# A minibinder against a Frankiaceae STAS protein

The target, a sulfate transporter/antisigma-factor antagonist STAS protein from Frankiaceae (possibly one domain of it), is: MQVQAGQLRMSVTQSEREVIIILDGELDTRGRLRFRQQIHELLGRGGTDVVVDVGGLSAIDIAGMAALLRADLLLRGVHSTVRIRGASPAFMALLRSTGLTGRLHVEPGSRRPATGTPRATATSSAR

The starting binder, 74 residues long, is: QPSISASTLLKLLLRLLRLLSENPEVYEAAKAAFRKAKGAKHKSEEEYYEFIEDLFDEALEALLSARAKRKKKQ

Backbone model:
């Protein structure tokens, strides 16, 4: 079996109200199996808010998109929520080509400023 | 041990295939394949669970690939 460059690194952290799964590298065959196992752990909990951060993925293909969609629908089946964070333009293009734009909950790339700072003025938090 | 039953897993996965299938005959063929596989002898619930997952991944990837082909034609 081939080892892909940029093998998946997967981190799982718990924040205040959600579990954050951070994906770095590629969702190759091994990575998808690890991700599947993590999702099964969350299925057993039920009722968990889940964020999958894909900002560190260097590439996404049909198999990776299928893994994300499967996670979304399985978790929703046990009353969990799933949001995709950090989607790249390539990620969004694949969503459109597979008809998933309205089926996955992708967070917009817009910032939610803690201080109301516009993107163009990084120093406006002088207050 | 799996955190949900194999029956629950299969139910959820078939629901996903139905949501994505634009062709009812493709969905029904996939469903029939899963039911036939369910009838196969397995050594344990865990083996059956893993078998369902592998079969579903294969079916889902095929389904999404077909959708991507149609969307590329626009």

The target's site has a charged and polar side (Arg32, Arg36, His40, Arg70), a hydrophobic stretch (Ile62, Ala63, Met65, Ala66, Leu69, Leu73, Leu74), and a helix end running into a loop (Ser97 to Leu100). The binder meets it with its N-terminal loop and first and third helices.

All structures and binding outcomes here are computed, not measured. Each variant is built on and compared with the template, the best design so far. Residues are the binder's unless marked as the target's.

## The two contact helices

The first variant combines L9Q, E53L, F56W and E61R. Leu9, Phe56 and Glu61 rest on target Leu74, Arg70 and Ala63 respectively, while Glu53 forms salt bridges with target Arg36 and Arg70. Here the replacements are predicted to lower binding sharply. No reliable placement emerges. Removing two acids and adding an arginine may suit this positive surface poorly.

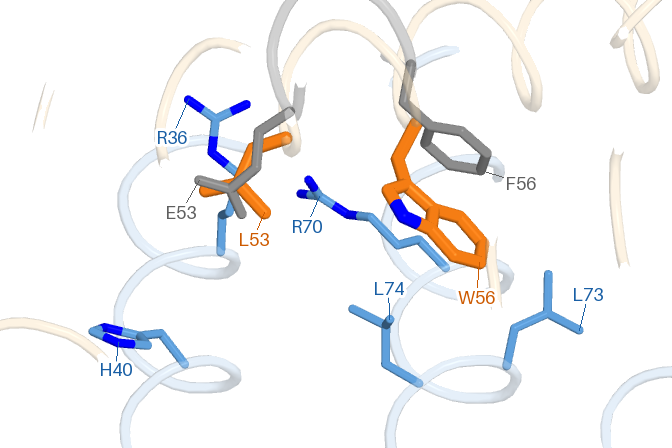
E53L and F56W near target Arg36, His40 and Arg70, with old side chains gray, new ones orange and target residues blue. Dashes in these pictures mark polar contacts in a single prediction; the text counts only contacts that most of the models share.

Next come L60S, L64I and K71F. Leu60 touches target Ala66, Leu64 lies against target Ala66, Leu69, Thr98 and Leu100, and Lys71 meets target Ser97. The predicted outcome is a large loss of affinity. The binder's position becomes uncertain, perhaps because a small polar serine and a β-branched isoleucine cannot reproduce the leucines' packing.

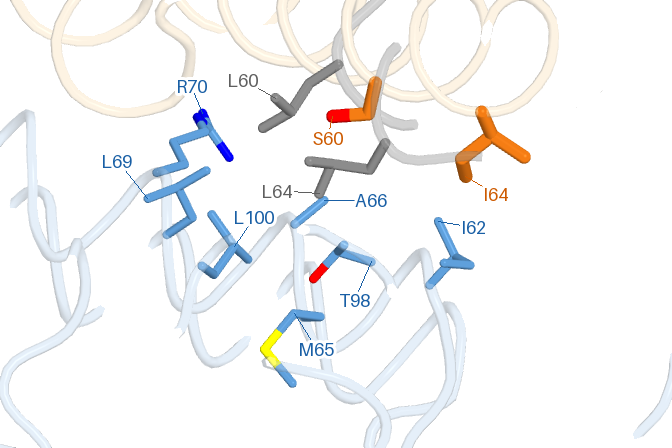
L64I and L60S, laid onto the template's pose, near target Ala66, Leu69 and Leu100.

L9Y, L20E and E53T alter Leu9 on target Leu74, Leu20 on target Leu69 and Arg103, and the salt-bridging Glu53. Introducing them is expected to lower binding. With no dependable model of the complex, the cause stays open.

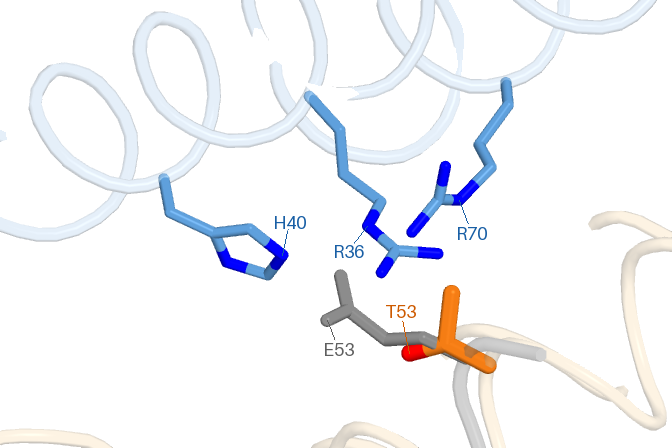
E53T, laid onto the template's pose, near target Arg36, His40 and Arg70.

## The edges of the interface

In the variant with S3A, R70K and K71A, the original Ser3 hydrogen-bonds to the backbone of target His40, the binder's Arg70 has no lasting partner, and Lys71 touches target Ser97. Here predicted binding holds steady, and the template stays. Ala3 rests on target Leu43 and Ala71 still reaches target Ser97, so the serine's hydrogen bond and the lysine's length both seem dispensable.

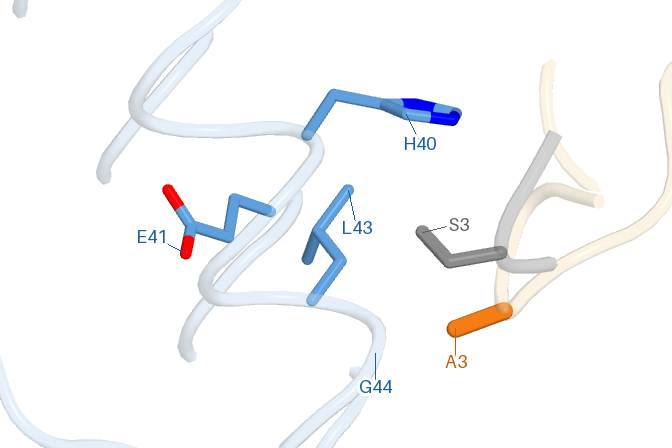
S3A beside target His40 and Leu43.

S3A returns with L20M and E61I, at positions touching target His40, target Leu69 and Arg103, and target Ala63 respectively. The predicted outcome is a gain of affinity, and this becomes the template. The binder shifts: Ala3 lies on target His40, Met20 loses contact, and Leu9, Leu16 and Tyr49 each give up a partner. Ile61 keeps target Ala63, whose methyl group plausibly prefers a nonpolar neighbor, though that replacement is not isolated.

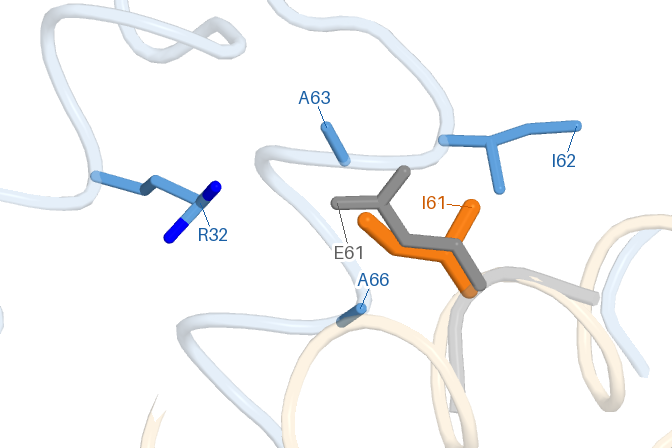
E61I near target Ile62 and Ala63.

L17I, A33Y and K72A replace two residues with no regular target contact and Lys72, which hydrogen-bonds to target Ser124. Introducing them is expected to raise binding, and all three are carried forward. None of the new side chains holds onto the target, so the contacts do not explain the gain.

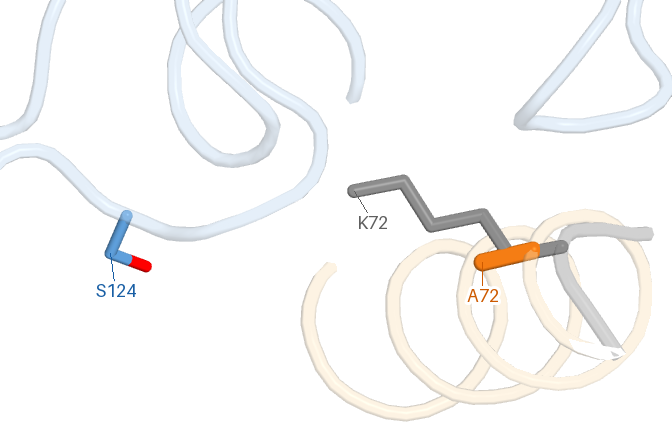
K72A near target Ser124.

## The third helix and its neighbors

E50I, L64M and R67P come together. Glu50 grazes target Arg36, Leu64 now nestles among target Met65, Ala66, Thr98 and Leu100, and Arg67 hydrogen-bonds to the backbone of target Gly99. Here modelled binding falls steeply. Met64 also reaches target Ile62, but Pro67 loses the hydrogen bond, and Ala68 and Lys71 leave target Ser97. Proline lacks an amide hydrogen and probably distorts the helix.

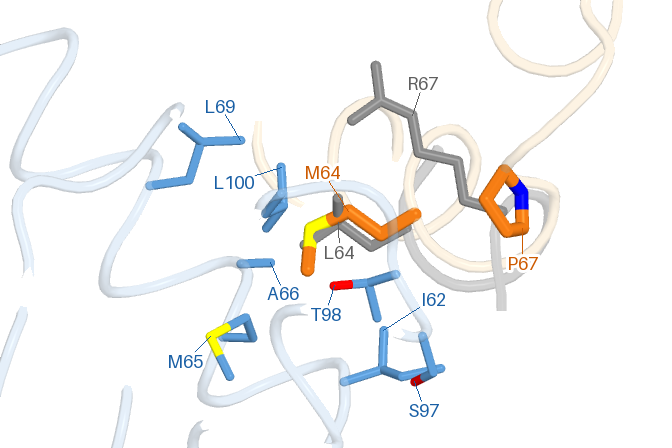
L64M and R67P near target Met65, Ser97, Thr98 and Leu100.

The next variant carries K11V, L12M, L60E and R67E. Lys11 and Arg67 bond to the backbone of target Gly77 and Gly99 respectively, Leu12 touches target Leu74, and Leu60 covers target Leu69, Arg70 and Leu73. The predicted outcome is a large loss of affinity. Both hydrogen bonds vanish, while Met12 keeps its partner. Glu60 pairs with target Arg70 but abandons both leucines, suggesting that a salt bridge is a poor trade for this hydrophobic contact.

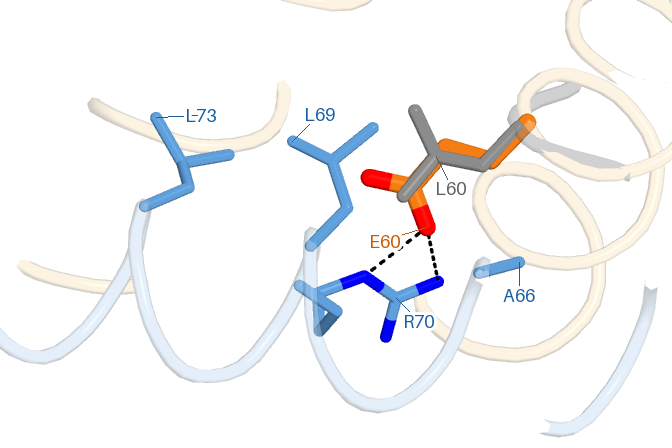
L60E near target Leu69, Arg70 and Leu73.

A3L, D57E, L64I and S65T affect Ala3 on target His40, Asp57 bridging target Arg32, Arg36 and Arg70, Leu64 in its hydrophobic niche, and Ser65 brushing target Ile62. Introducing them is expected to weaken binding greatly. Glu57 touches target Arg70 but forms none of the salt bridges, and Ala68 loses its backbone bond to target Ser97. Ile64 keeps the leucine's partners. An acid one carbon longer may simply misplace the charge.

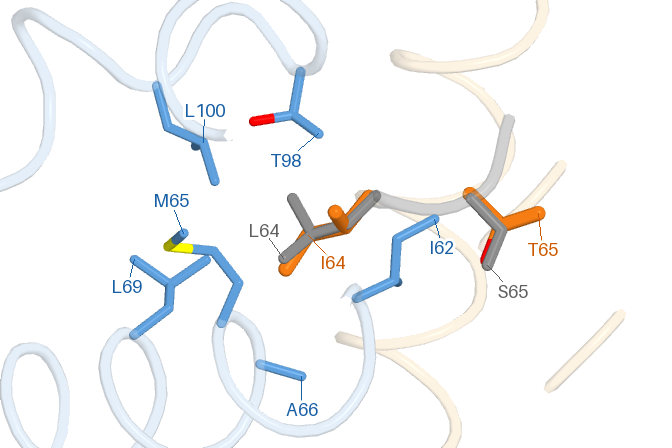
L64I and S65T near target Ile62, Met65 and Leu100.

## The surface around target Arg70 and Leu73

Consider R15I, L16V, F56A and I61V. Arg15 lies on target Leu73, Leu16 has no stable partner, Phe56 covers target Arg70 and Leu73, and Ile61 meets target Ala63. Here predicted binding rises, giving a new template. Ile15 and Val61 keep their partners, while Ala56 makes no contact. Thr8 gains target Leu74 and Leu12 gains target Arg70. Removing the ring may let the first helix settle differently, and isoleucine may suit the target leucine better than arginine does.

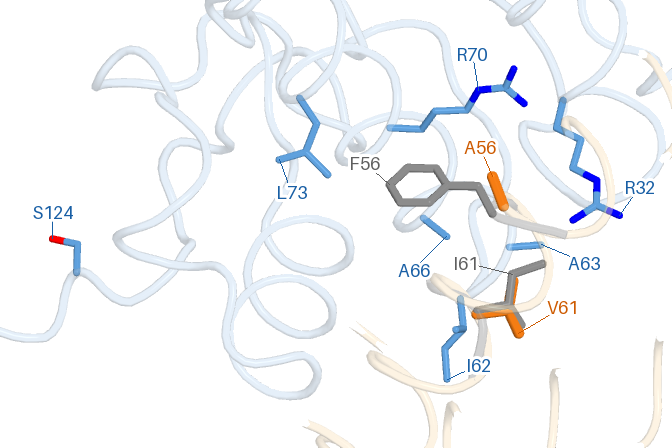
I61V and F56A near target Ala63, Arg70 and Leu73.

E53S, A56L and V61I change Glu53, bonded to target Arg36, His40 and Arg70, the contact-free Ala56, and Val61 on target Ala63. The predicted outcome is a large loss of affinity. Ser53 only rests against target Arg36, and Ile61 keeps its partner. Leu56 meets target Arg70, while the new contacts of Thr8 and Leu12 disappear. Renewed bulk at 56 may contribute, alone or with the lost salt bridges.

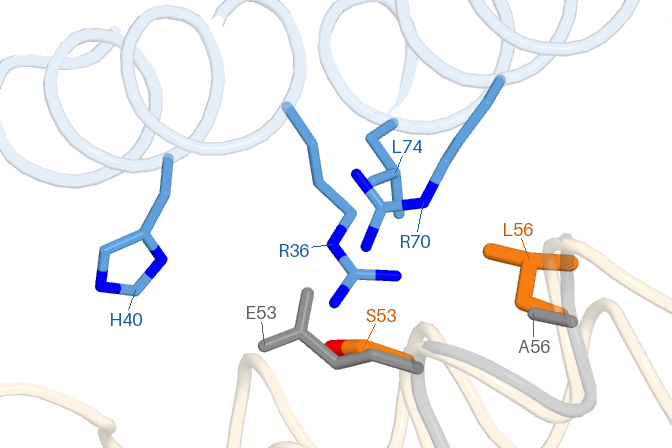
E53S and A56L near target Arg36, His40 and Arg70.

L12W, I15M, L60E and L64H all replace nonpolar contacts: Leu12 on target Arg70 and Leu74, Ile15 on target Leu73, Leu60 on target Leu69 and Arg70, and Leu64 in its niche. Introducing them is expected to reduce binding severely. The model finds no convincing arrangement, plausibly because two polar groups now face hydrophobic surface.

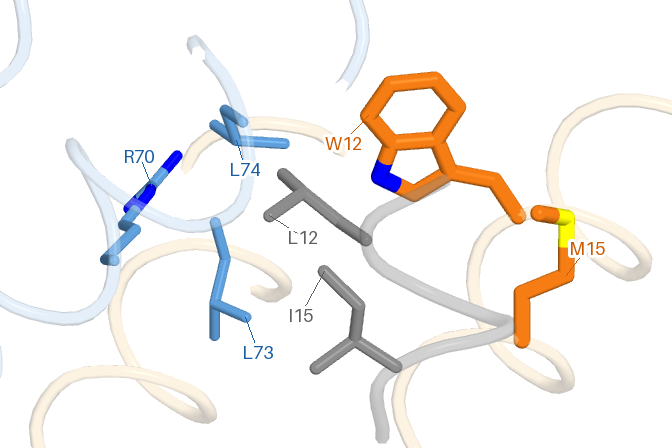
L12W and I15M, laid onto the template's pose, near target Arg70, Leu73 and Leu74.

## The arginine cluster and the nearby loop

With E53K, E58I, L60M and K71R, the residues replaced are Glu53 at target Arg36 and Arg70, Glu58 paired with target Arg32, Leu60 on target Leu69 and Arg70, and Lys71 on target Ser97. Here computed binding drops sharply. The docking is unresolved, but losing two acids and pointing a lysine at arginines is likely unfavorable.

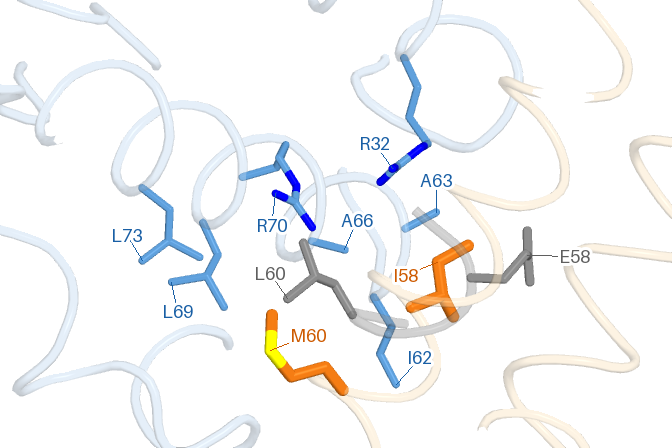
L60M and E58I near target Arg32, Leu69 and Arg70.

I4V, E50D, E53V and L60H alter Ile4 on target His40, Glu50 skimming target Arg36, and again the salt-bridging Glu53 and the packed Leu60. The predicted outcome is a large loss of affinity. No trustworthy complex results, and a polar ring in place of Leu60 is one suspect.

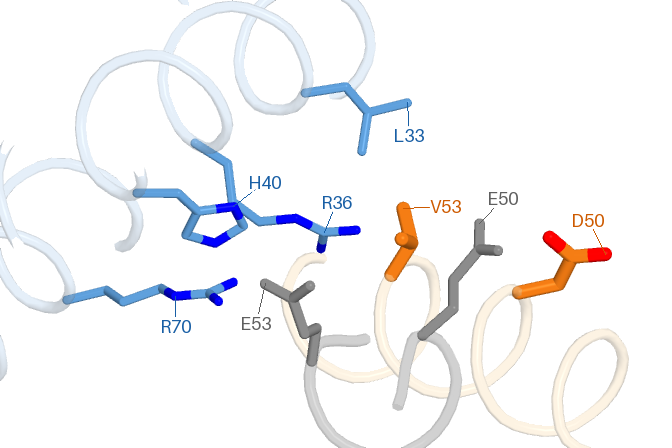
E53V and E50D, laid onto the template's pose, near target Arg36, His40 and Arg70.

I15Y, D57P and L64Y replace Ile15 on target Leu73, Asp57 among the three target arginines, and Leu64 against target Met65 and Leu100. Introducing them is expected to lower binding greatly. The binder has no clear position. Proline removes the charge and may bend the helix, while tyrosine may overfill the niche at 64.

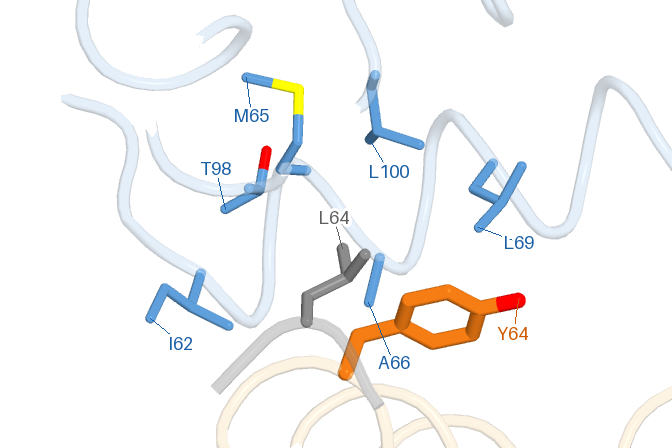
L64Y, laid onto the template's pose, near target Met65, Ala66 and Leu100.

V26T and A29K, at positions without steady target contact, accompany K71A, where lysine touches target Ser97. Here predicted binding rises, and the variant becomes the template. Thr26 and Lys29 still make no contact, and Ala71 keeps target Ser97. Arg67 adds a bond to the backbone of target Thr98, Ile4 gains target Leu43, and Leu12 gains target Leu73, while a few other contacts lapse. K71A was earlier part of a neutral variant, so it cannot take the credit alone.

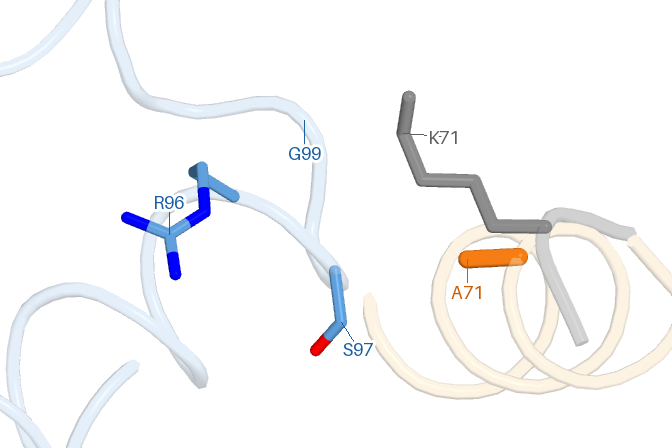
K71A near target Arg96, Ser97 and Gly99.

A3P, H42G, E46D and E53S change Ala3 on target His40, two residues without lasting contacts, and Glu53, paired with target Arg36 and Arg70. The predicted outcome is essentially no change in affinity, so the template stays. Pro3 adds target Glu41, Ser53 hydrogen-bonds to target Arg70, and Asp54 regains a salt bridge with target Arg36. These bonds may compensate, so glutamate at 53 appears replaceable in this setting.

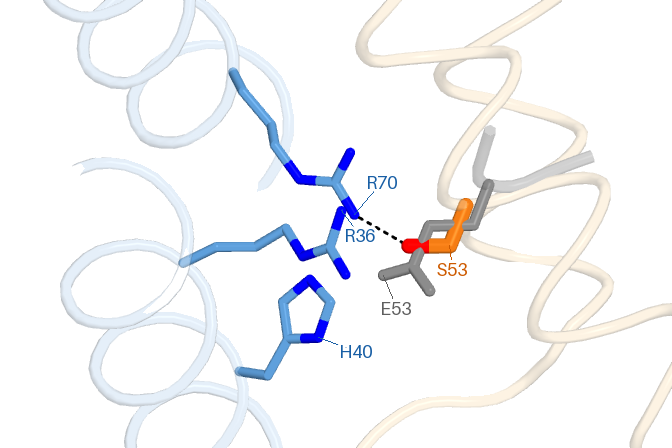
E53S near target Arg36, His40 and Arg70.

## What this target wants

The best design is the variant that added V26T, A29K and K71A. Its interface is modelled with confidence, and it is predicted to bind far better than the start: QPAISASTLLKLLLIVIRLMSENPETYEKAKAYFRKAKGAKHKSEEEYYEFIEDLADEALVALLSARAKRAAKQ

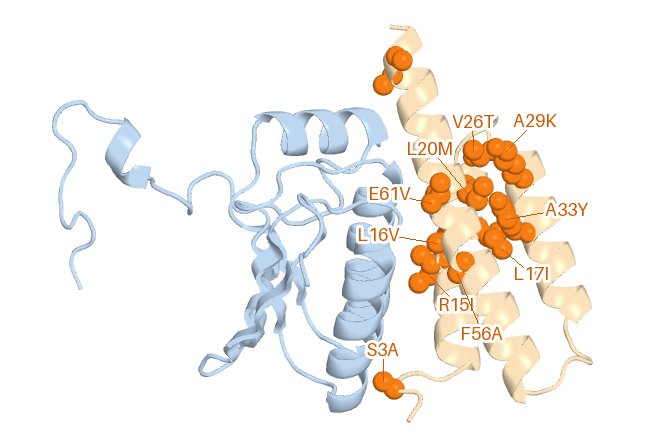
The final complex, with the target pale blue, the binder pale orange and side chains that differ from the start as orange spheres.

The predictions favor leucine at 60, on target Leu69 and Arg70, and at 64, among target Met65, Ala66, Thr98 and Leu100. They favor aspartate at 57 facing target Arg36 and Arg70, and arginine at 67 bonding to the backbone of target Thr98 and Gly99. Every variant altering one of these four fares much worse, although always with other replacements present. Glu53 reinforces the salt bridges, but serine can stand in for it in one setting.

Around this core, the models favor aliphatic residues at 12 and 15 over target Leu73 and Leu74, nonpolar residues at 3 and 4 by target His40, valine at 61, and alanine at 56 and 71. They argue against polar groups at 60 or 64, proline within the third helix, and added positive charge facing the target's arginines.